Shaping a nanobody against a Helicobacter beta-lactamase

The chemical problem at this site was one of mixed character. Helices and loops set greasy and aromatic side chains beside lysine, histidine, asparagine and exposed backbone, so a binder had to cover nonpolar surface while accommodating polar groups. The target was a beta-lactamase from Helicobacter sp. MIT 01-3238, possibly just one domain of it, and the binder was a 120-residue nanobody. All structures and binding effects here were computed, and none has been tested at the bench.

The target sequence: MLEKACNDKKDKEIQAATCNVLGGVYLKGKGIFGAGKGVYQNYKKAYEYFKKSCDEIEAQNSQFGCFHLGYLHAQGKGTRQNSYLAKEYYGKACDMGNQGACNIYKDMQ

The starting nanobody: EVQLVESGGGLVQPGGSLRLSCAASGFTSNILAMAWFRQAPGKEREFVAESILSFIIRYGASVVGRFTMSRDDSKNTVYLQMNSLRAEDTAVYYCAALSRDDPTFDYDYWGQGTLVTVSS

Predicted structure:
Amino acid sequence: MLEKACNDKKDKEIQAATCNVLGGVYLKGKGIFGAGKGVYQNYKKAYEYFKKSCDEIEAQNSQFGCFHLGYLHAQGKGTRQNSYLAKEYYGKACDMGNQGACNIYKDMQ
Amino acid sequence: EVQLVESGGGLVQPGGSLRLSCAASGFTSNILAMAWFRQAPGKEREFVAESILSFIIRYGASVVGRFTMSRDDSKNTVYLQMNSLRAEDTAVYYCAALSRDDPTFDYDYWGQGTLVTVSS
Repeated sequence: MLEKACNDKKDKEIQAATCNVLGGVYLKGKGIFGAGKGVYQNYKKAYEYFKKSCDEIEAQNSQFGCFHLGYLHAQGKGTRQNSYLAKEYYGKACDMGNQGACNIYKDMQ
Repeated sequence: EVQLVESGGGLVQPGGSLRLSCAASGFTSNILAMAWFRQAPGKEREFVAESILSFIIRYGASVVGRFTMSRDDSKNTVYLQMNSLRAEDTAVYYCAALSRDDPTFDYDYWGQGTLVTVSS
């Protein structure tokens, strides 16, 4: 169960990874990505789960939560649009080894 | 880029079994999920199964209990074991992959498909 794993503080890598997946579920508003059943789309919940993932600084998988927070801030989804915060979150993801985030960060000057 | 190559399709009788393979290559370390979809002639593409983070596996309602998806991480390969096959399982089966940093969480990488025909 995704919610249980996202809340399980015993394995930070699994916690960071599963919270990112939950963020994606609420971002798309479908079940687990390919399934036709799921939750209603909710950008605010997506943001909260991505932030939970990003805040696990000891986990390498947190880089993907930070990446998606950058995306949400850039697009104003689940939060007011803010290019400054978007750049900060992309920078965090980049520092953790996320090459896509590094490329975006560099282009944002 | 991720490249996906399916194999294992063929002709099988009702009640029979078939195992599909999908080998991923290229930028595979960034794959979040891999999935099987199928499309019969004149029908919309249908979700069959997905494996997320190697430990979360989901099935479409029409195949649950009959199909099993598994993954060999050492080979970057996923499998679809199809048991108790029925005529309605006839379709082209596609392997798909979703990147960990895809901003919309969409399956963007697709194989060429492998044909499964269930016929007496």

Residues were numbered sequentially along each chain, without an antibody scheme. Every swap was made in the nanobody, and each design was compared with the baseline, the best design up to that point.

Design 1. We began with R58S in CDR2 and F105P in CDR3. R58 had touched target I32, while F105 had nestled among target G24, L27, K28, F33, F50 and H68, its backbone hydrogen-bonded to K28. Predicted binding was far weaker, and no reliable complex emerged. Proline lacks the aromatic ring and constrains the backbone, a plausible cause, although R58S may have contributed.

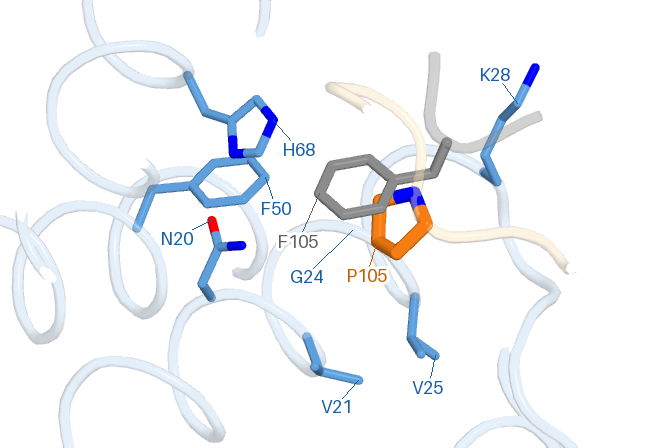
The F105P swap near target G24, K28, F50 and H68, with the old side chain gray, the new one orange and target residues blue. Dashes in these pictures mark polar contacts in a single prediction; the text counts only contacts that most of the models share.

Design 2. Next came D101Y and D102Y in CDR3. D101 had rested against target F67, and the backbone of D102 had hydrogen-bonded to target H68. The pair weakened predicted binding and left the placement uncertain. Aromatic target residues lay nearby, but adjacent tyrosines may have been too bulky for this loop.

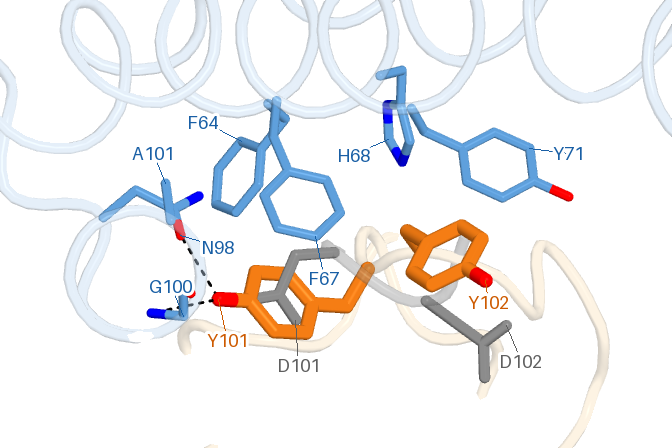
D101Y and D102Y beside target F64, F67, H68 and Y71.

Design 3. I52V in CDR2 was paired with D102S. I52 had met target V21, I32 and F33, and D102 had its backbone bond to target H68. Predicted binding was stronger, and both swaps entered the baseline. V52 and S102 kept the same partners, so the contacts did not explain the gain. A trimmer hydrophobic side chain or the removal of a charge might have helped.

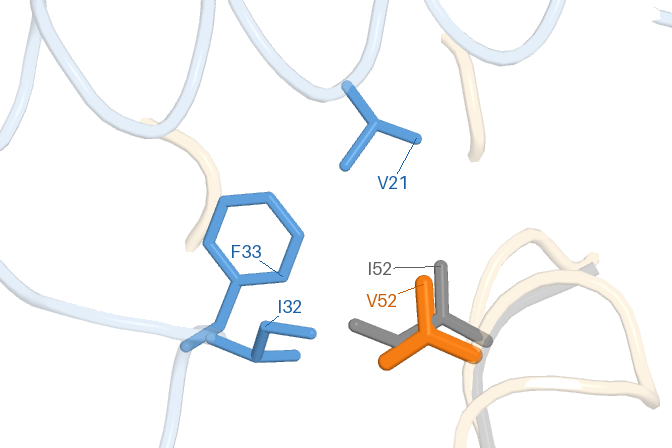
I52V with target V21, I32 and F33.

Design 4. F105T, on its own, replaced the ring that sat between target G24, L27, K28, F33, F50 and H68. The result was far weaker predicted binding, with no dependable binding mode. Glycine has no side chain, so target G24 probably left a hollow that phenylalanine could fill and the smaller, more polar threonine could not.

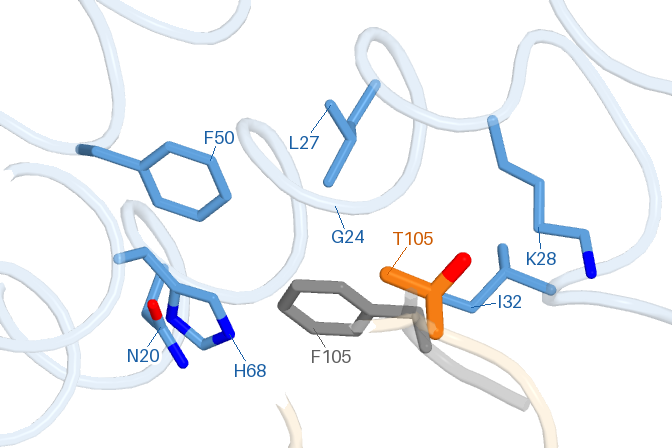
F105T amid target G24, L27, K28, F50 and H68.

Design 5. D106K reversed the charge of a CDR3 residue that had formed a salt bridge with target K28. Predicted binding became much weaker, and the nanobody could not be placed with confidence. The likely reason was electrostatic, since an attracting pair had become two positive charges.

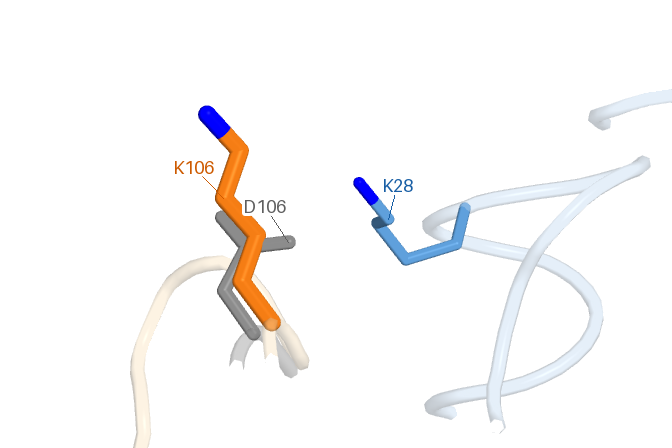
D106K and target K28.

Design 6. This design combined L53T in CDR2 with F105E. L53 had lain along target A17, T18 and V21, and F105 had occupied the hollow by target G24. Binding was predicted to be far weaker, and the model offered no trustworthy arrangement. Burying a carboxylate in place of a phenyl ring would be costly, though shortening residue 53 could have added to the loss.

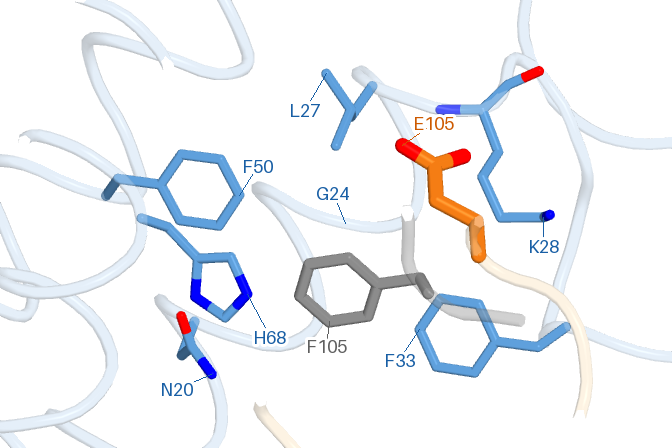
F105E, laid onto the earlier design's pose, with target G24, L27, K28, F33, F50 and H68.

Design 7. E50I changed a CDR2 glutamate that had touched target I32 and hydrogen-bonded to the backbone of target G34. Predicted binding was essentially unchanged, so the baseline stayed. I50 leaned on target F33 instead. Elsewhere, binder P103 reached target F67, and binder F105 lost its backbone bond to target K28. New nonpolar contact may have offset the missing hydrogen bonds.

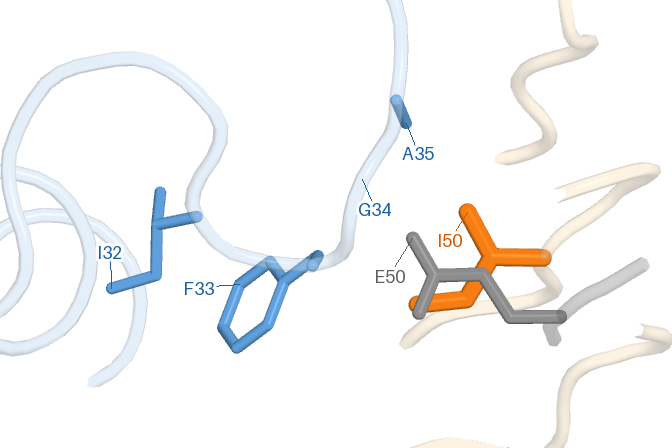
E50I beside target I32, F33, G34 and A35.

Design 8. L32S in CDR1 came with Y107W in CDR3. Binder L32 had covered target V21 and F33, and Y107 had also met target F33. Weaker predicted binding followed. W107 still reached F33, but S32 had no lasting partner. Among other shifts, binder E50 moved from target I32 to F33, and binder F105 lost its contact with target L27 and its bond to K28. Losing the leucine's hydrophobic cover was a reasonable explanation, but the larger tryptophan could also have disturbed the fit.

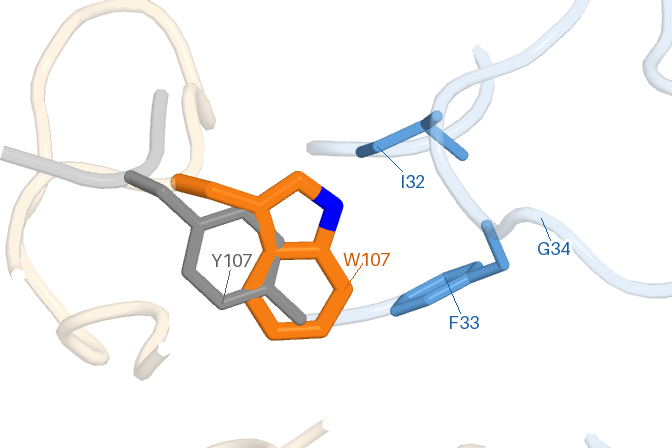
Y107W next to target I32, F33 and G34.

Design 9. F105H exchanged one aromatic ring for another in the hollow lined by target G24, L27, F33 and F50. Predicted binding was far weaker, with no credible docking. Histidine is flat, but smaller and more polar than phenylalanine, which suggested that this pocket needed hydrophobic bulk and that aromaticity alone was insufficient.

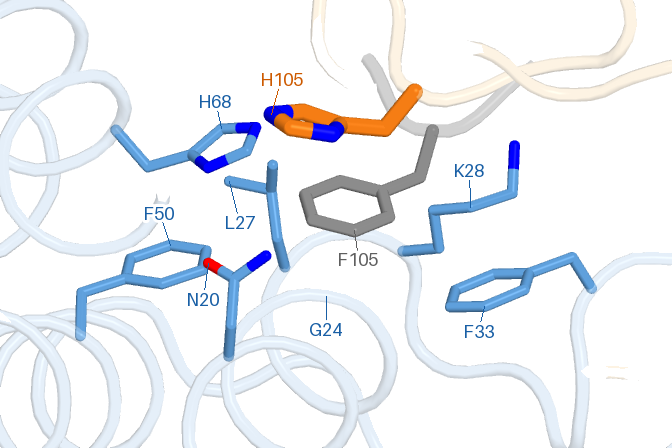
F105H, laid onto the earlier design's pose, among target G24, L27, F33, F50 and H68.

Design 10. D101N turned the acid resting on target F67 into an amide of nearly the same shape. This strengthened predicted binding, and N101 joined the baseline. It contacted target F64 as well as F67 and hydrogen-bonded to target N98, although binder F105 lost its backbone bond to target K28. A neutral amide probably paid less than a carboxylate for shedding water beside aromatic rings.

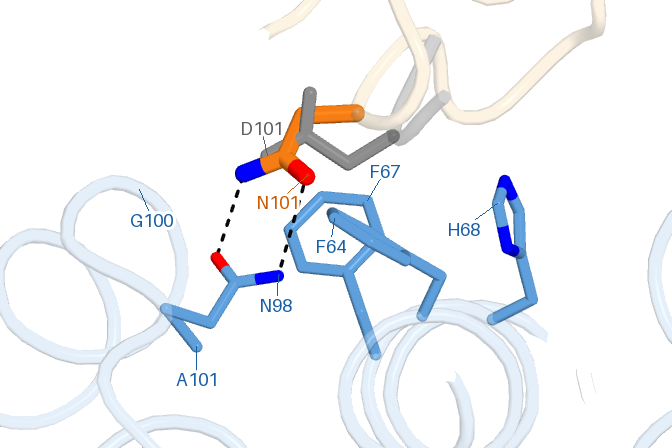
D101N with target F64, F67 and N98.

Design 11. L53H was joined by R100L in CDR3. L53 had spanned target A17, T18 and V21, while R100 had hydrogen-bonded to target N61 and lain against F64. Predicted binding came out weaker. Of those target partners, H53 retained only A17 and L100 only F64. Binder F105 regained its bond to target K28, apparently too little to make up for the lost nonpolar contact, the lost bond to N61, or both.

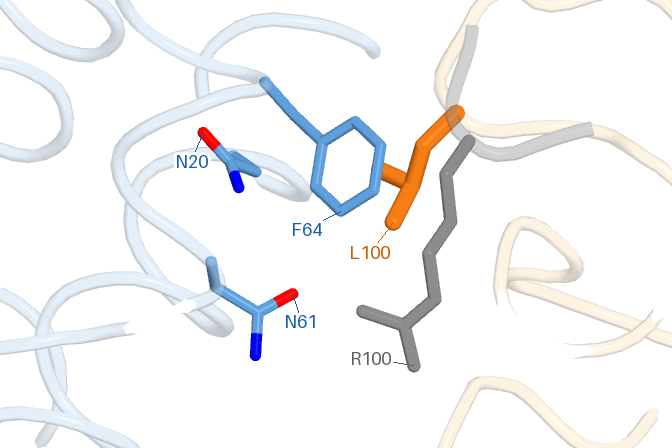
R100L near target N20, N61 and F64.

Design 12. L98Q and Y107A altered CDR3 around target F33. L98 had pressed against that ring, and Y107 had only grazed it and target G34. Predicted binding was much weaker. Both new residues touched F33, as did binder A33, A35 and F37, but binder V52 and F105 lost it, and binder E50 lost its bond to target G34. The target's ring seemed to have shifted within its nonpolar cradle, perhaps because one wall had become polar and another smaller.

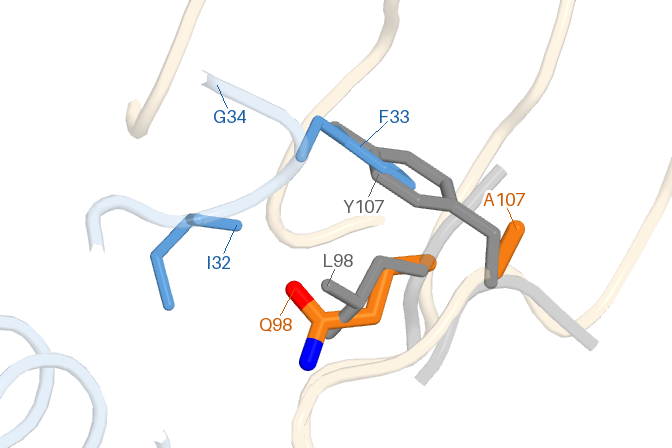
L98Q and Y107A around target I32, F33 and G34.

Design 13. Here the swaps were L53E and L98W, at leucines that had covered target A17, T18 and V21, and target F33, respectively. The model predicted far weaker binding and found no convincing orientation. Glutamate brought charge to a largely nonpolar helix face, and tryptophan may have crowded F33. Either could have been responsible.

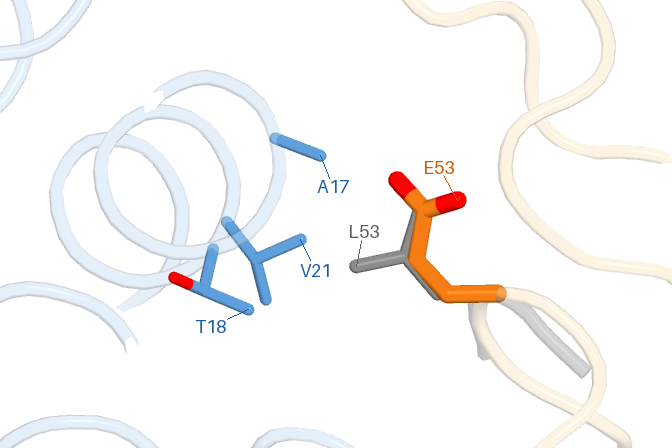
L53E facing target A17, T18 and V21.

Design 14. L98W was next paired with R100Q. L98 had touched target F33, and R100 had engaged target N61 and F64. Again, predicted binding was far weaker. W98 still met F33, and Q100 kept the arginine's partners while adding a backbone bond to target H68. However, binder S102 lost its own bond to H68, and binder L32 left target V21. An oversized residue 98 would fit both this result and the previous one, but that swap was never tested alone.

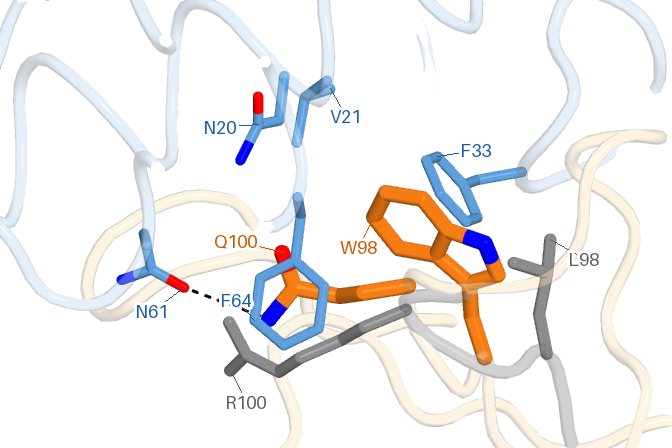
R100Q and L98W with target V21, F33, N61 and F64.

Design 15. N30D in CDR1 accompanied R58N. N30 had just brushed target F64, and R58 had lain against target I32 and A35. Predicted binding was stronger, and both swaps were carried into the baseline. D30 made no persistent contact, and N58 kept only I32, so the contacts gave no clear explanation. Both swaps made the nanobody more negative, which might have suited a lysine-rich target.

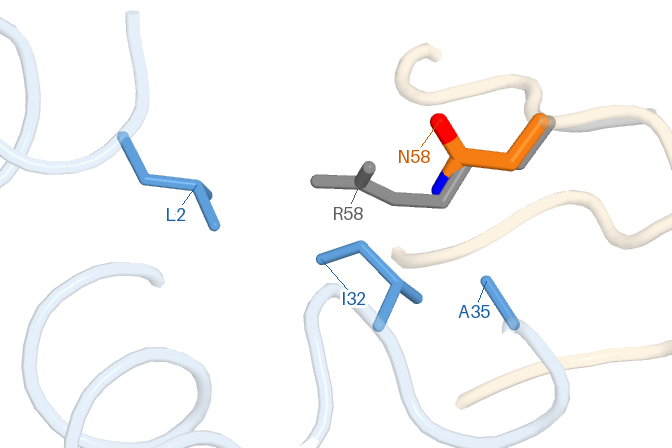
R58N near target L2, I32 and A35.

Design 16. E50G was combined with F105S. Binder E50 had touched target I32 and hydrogen-bonded to the backbone of target F33 and G34, while F105 had filled its usual hollow. Predicted binding was far weaker, and no well-defined complex resulted. Serine probably left the pocket largely empty, consistent with the other replacements of F105, while the cost of glycine could not be separated out.

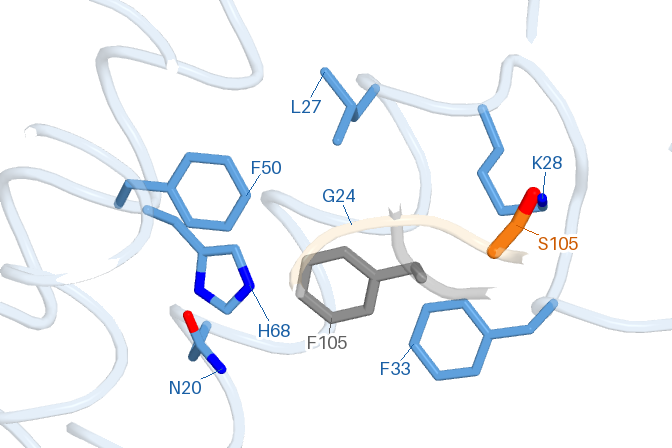
F105S, laid onto the earlier design's pose, with target G24, L27, K28, F33, F50 and H68.

Design 17. N101D restored the original acid where asparagine had contacted target F64 and F67 and hydrogen-bonded to target N98. The reversal made predicted binding weaker. D101 kept the bond to N98 but lost both rings, even as binder R100 regained its bond to target N61 and binder P103 reached F67. The amide's advantage therefore seemed to lie in sitting uncharged against the rings, more than in the hydrogen bond.

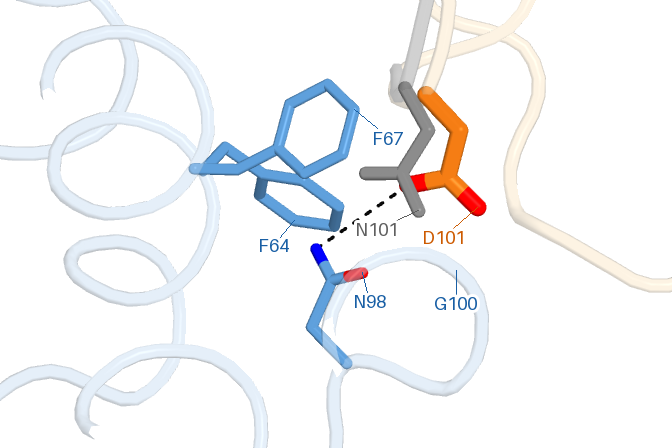
N101D beside target F64, F67 and N98.

The best overall was design 15, which carried N30D, I52V, R58N, D101N and D102S. Its predicted binding was far stronger than that of the starting nanobody, and its interface was modeled with confidence.

The final sequence: EVQLVESGGGLVQPGGSLRLSCAASGFTSDILAMAWFRQAPGKEREFVAESVLSFIINYGASVVGRFTMSRDDSKNTVYLQMNSLRAEDTAVYYCAALSRNSPTFDYDYWGQGTLVTVSS

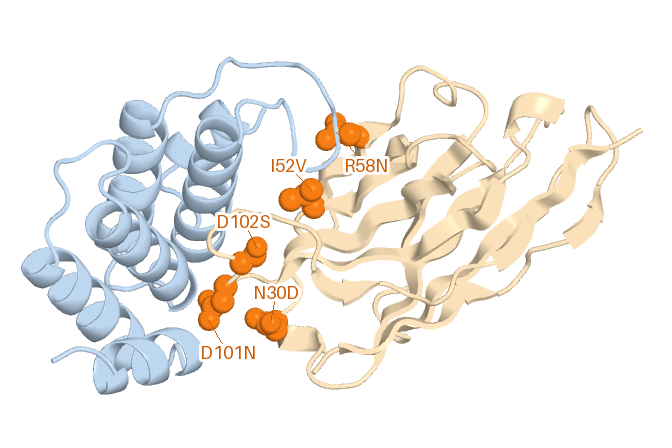
The whole final complex, with the target pale blue, the binder pale orange and side chains that differ from the start as orange spheres.

What, then, did this target want? The predictions favored phenylalanine at binder position 105, filling the hollow by target G24, and an acid at 106 to pair with target K28. They also favored a neutral amide at binder 101, against target F64 and F67. Swaps made alone supported each of these.

The remaining preferences were less certain, since most came from paired swaps. The predictions favored moderate-sized hydrophobic side chains at binder 32, 52 and 98 around target F33, with Y107 alongside, and leucine at binder 53 on the helix bearing target V21. Binder S102, which hydrogen-bonded through its backbone, and the peripheral D30 and N58 came with predicted gains, while binder 50 accepted glutamate or isoleucine. The things to avoid were smaller or polar residues at binder 105, a positive charge at 106 and an acid at 101, and probably also extra bulk at 98, paired tyrosines at 101 and 102, and polar replacements for the interface leucines.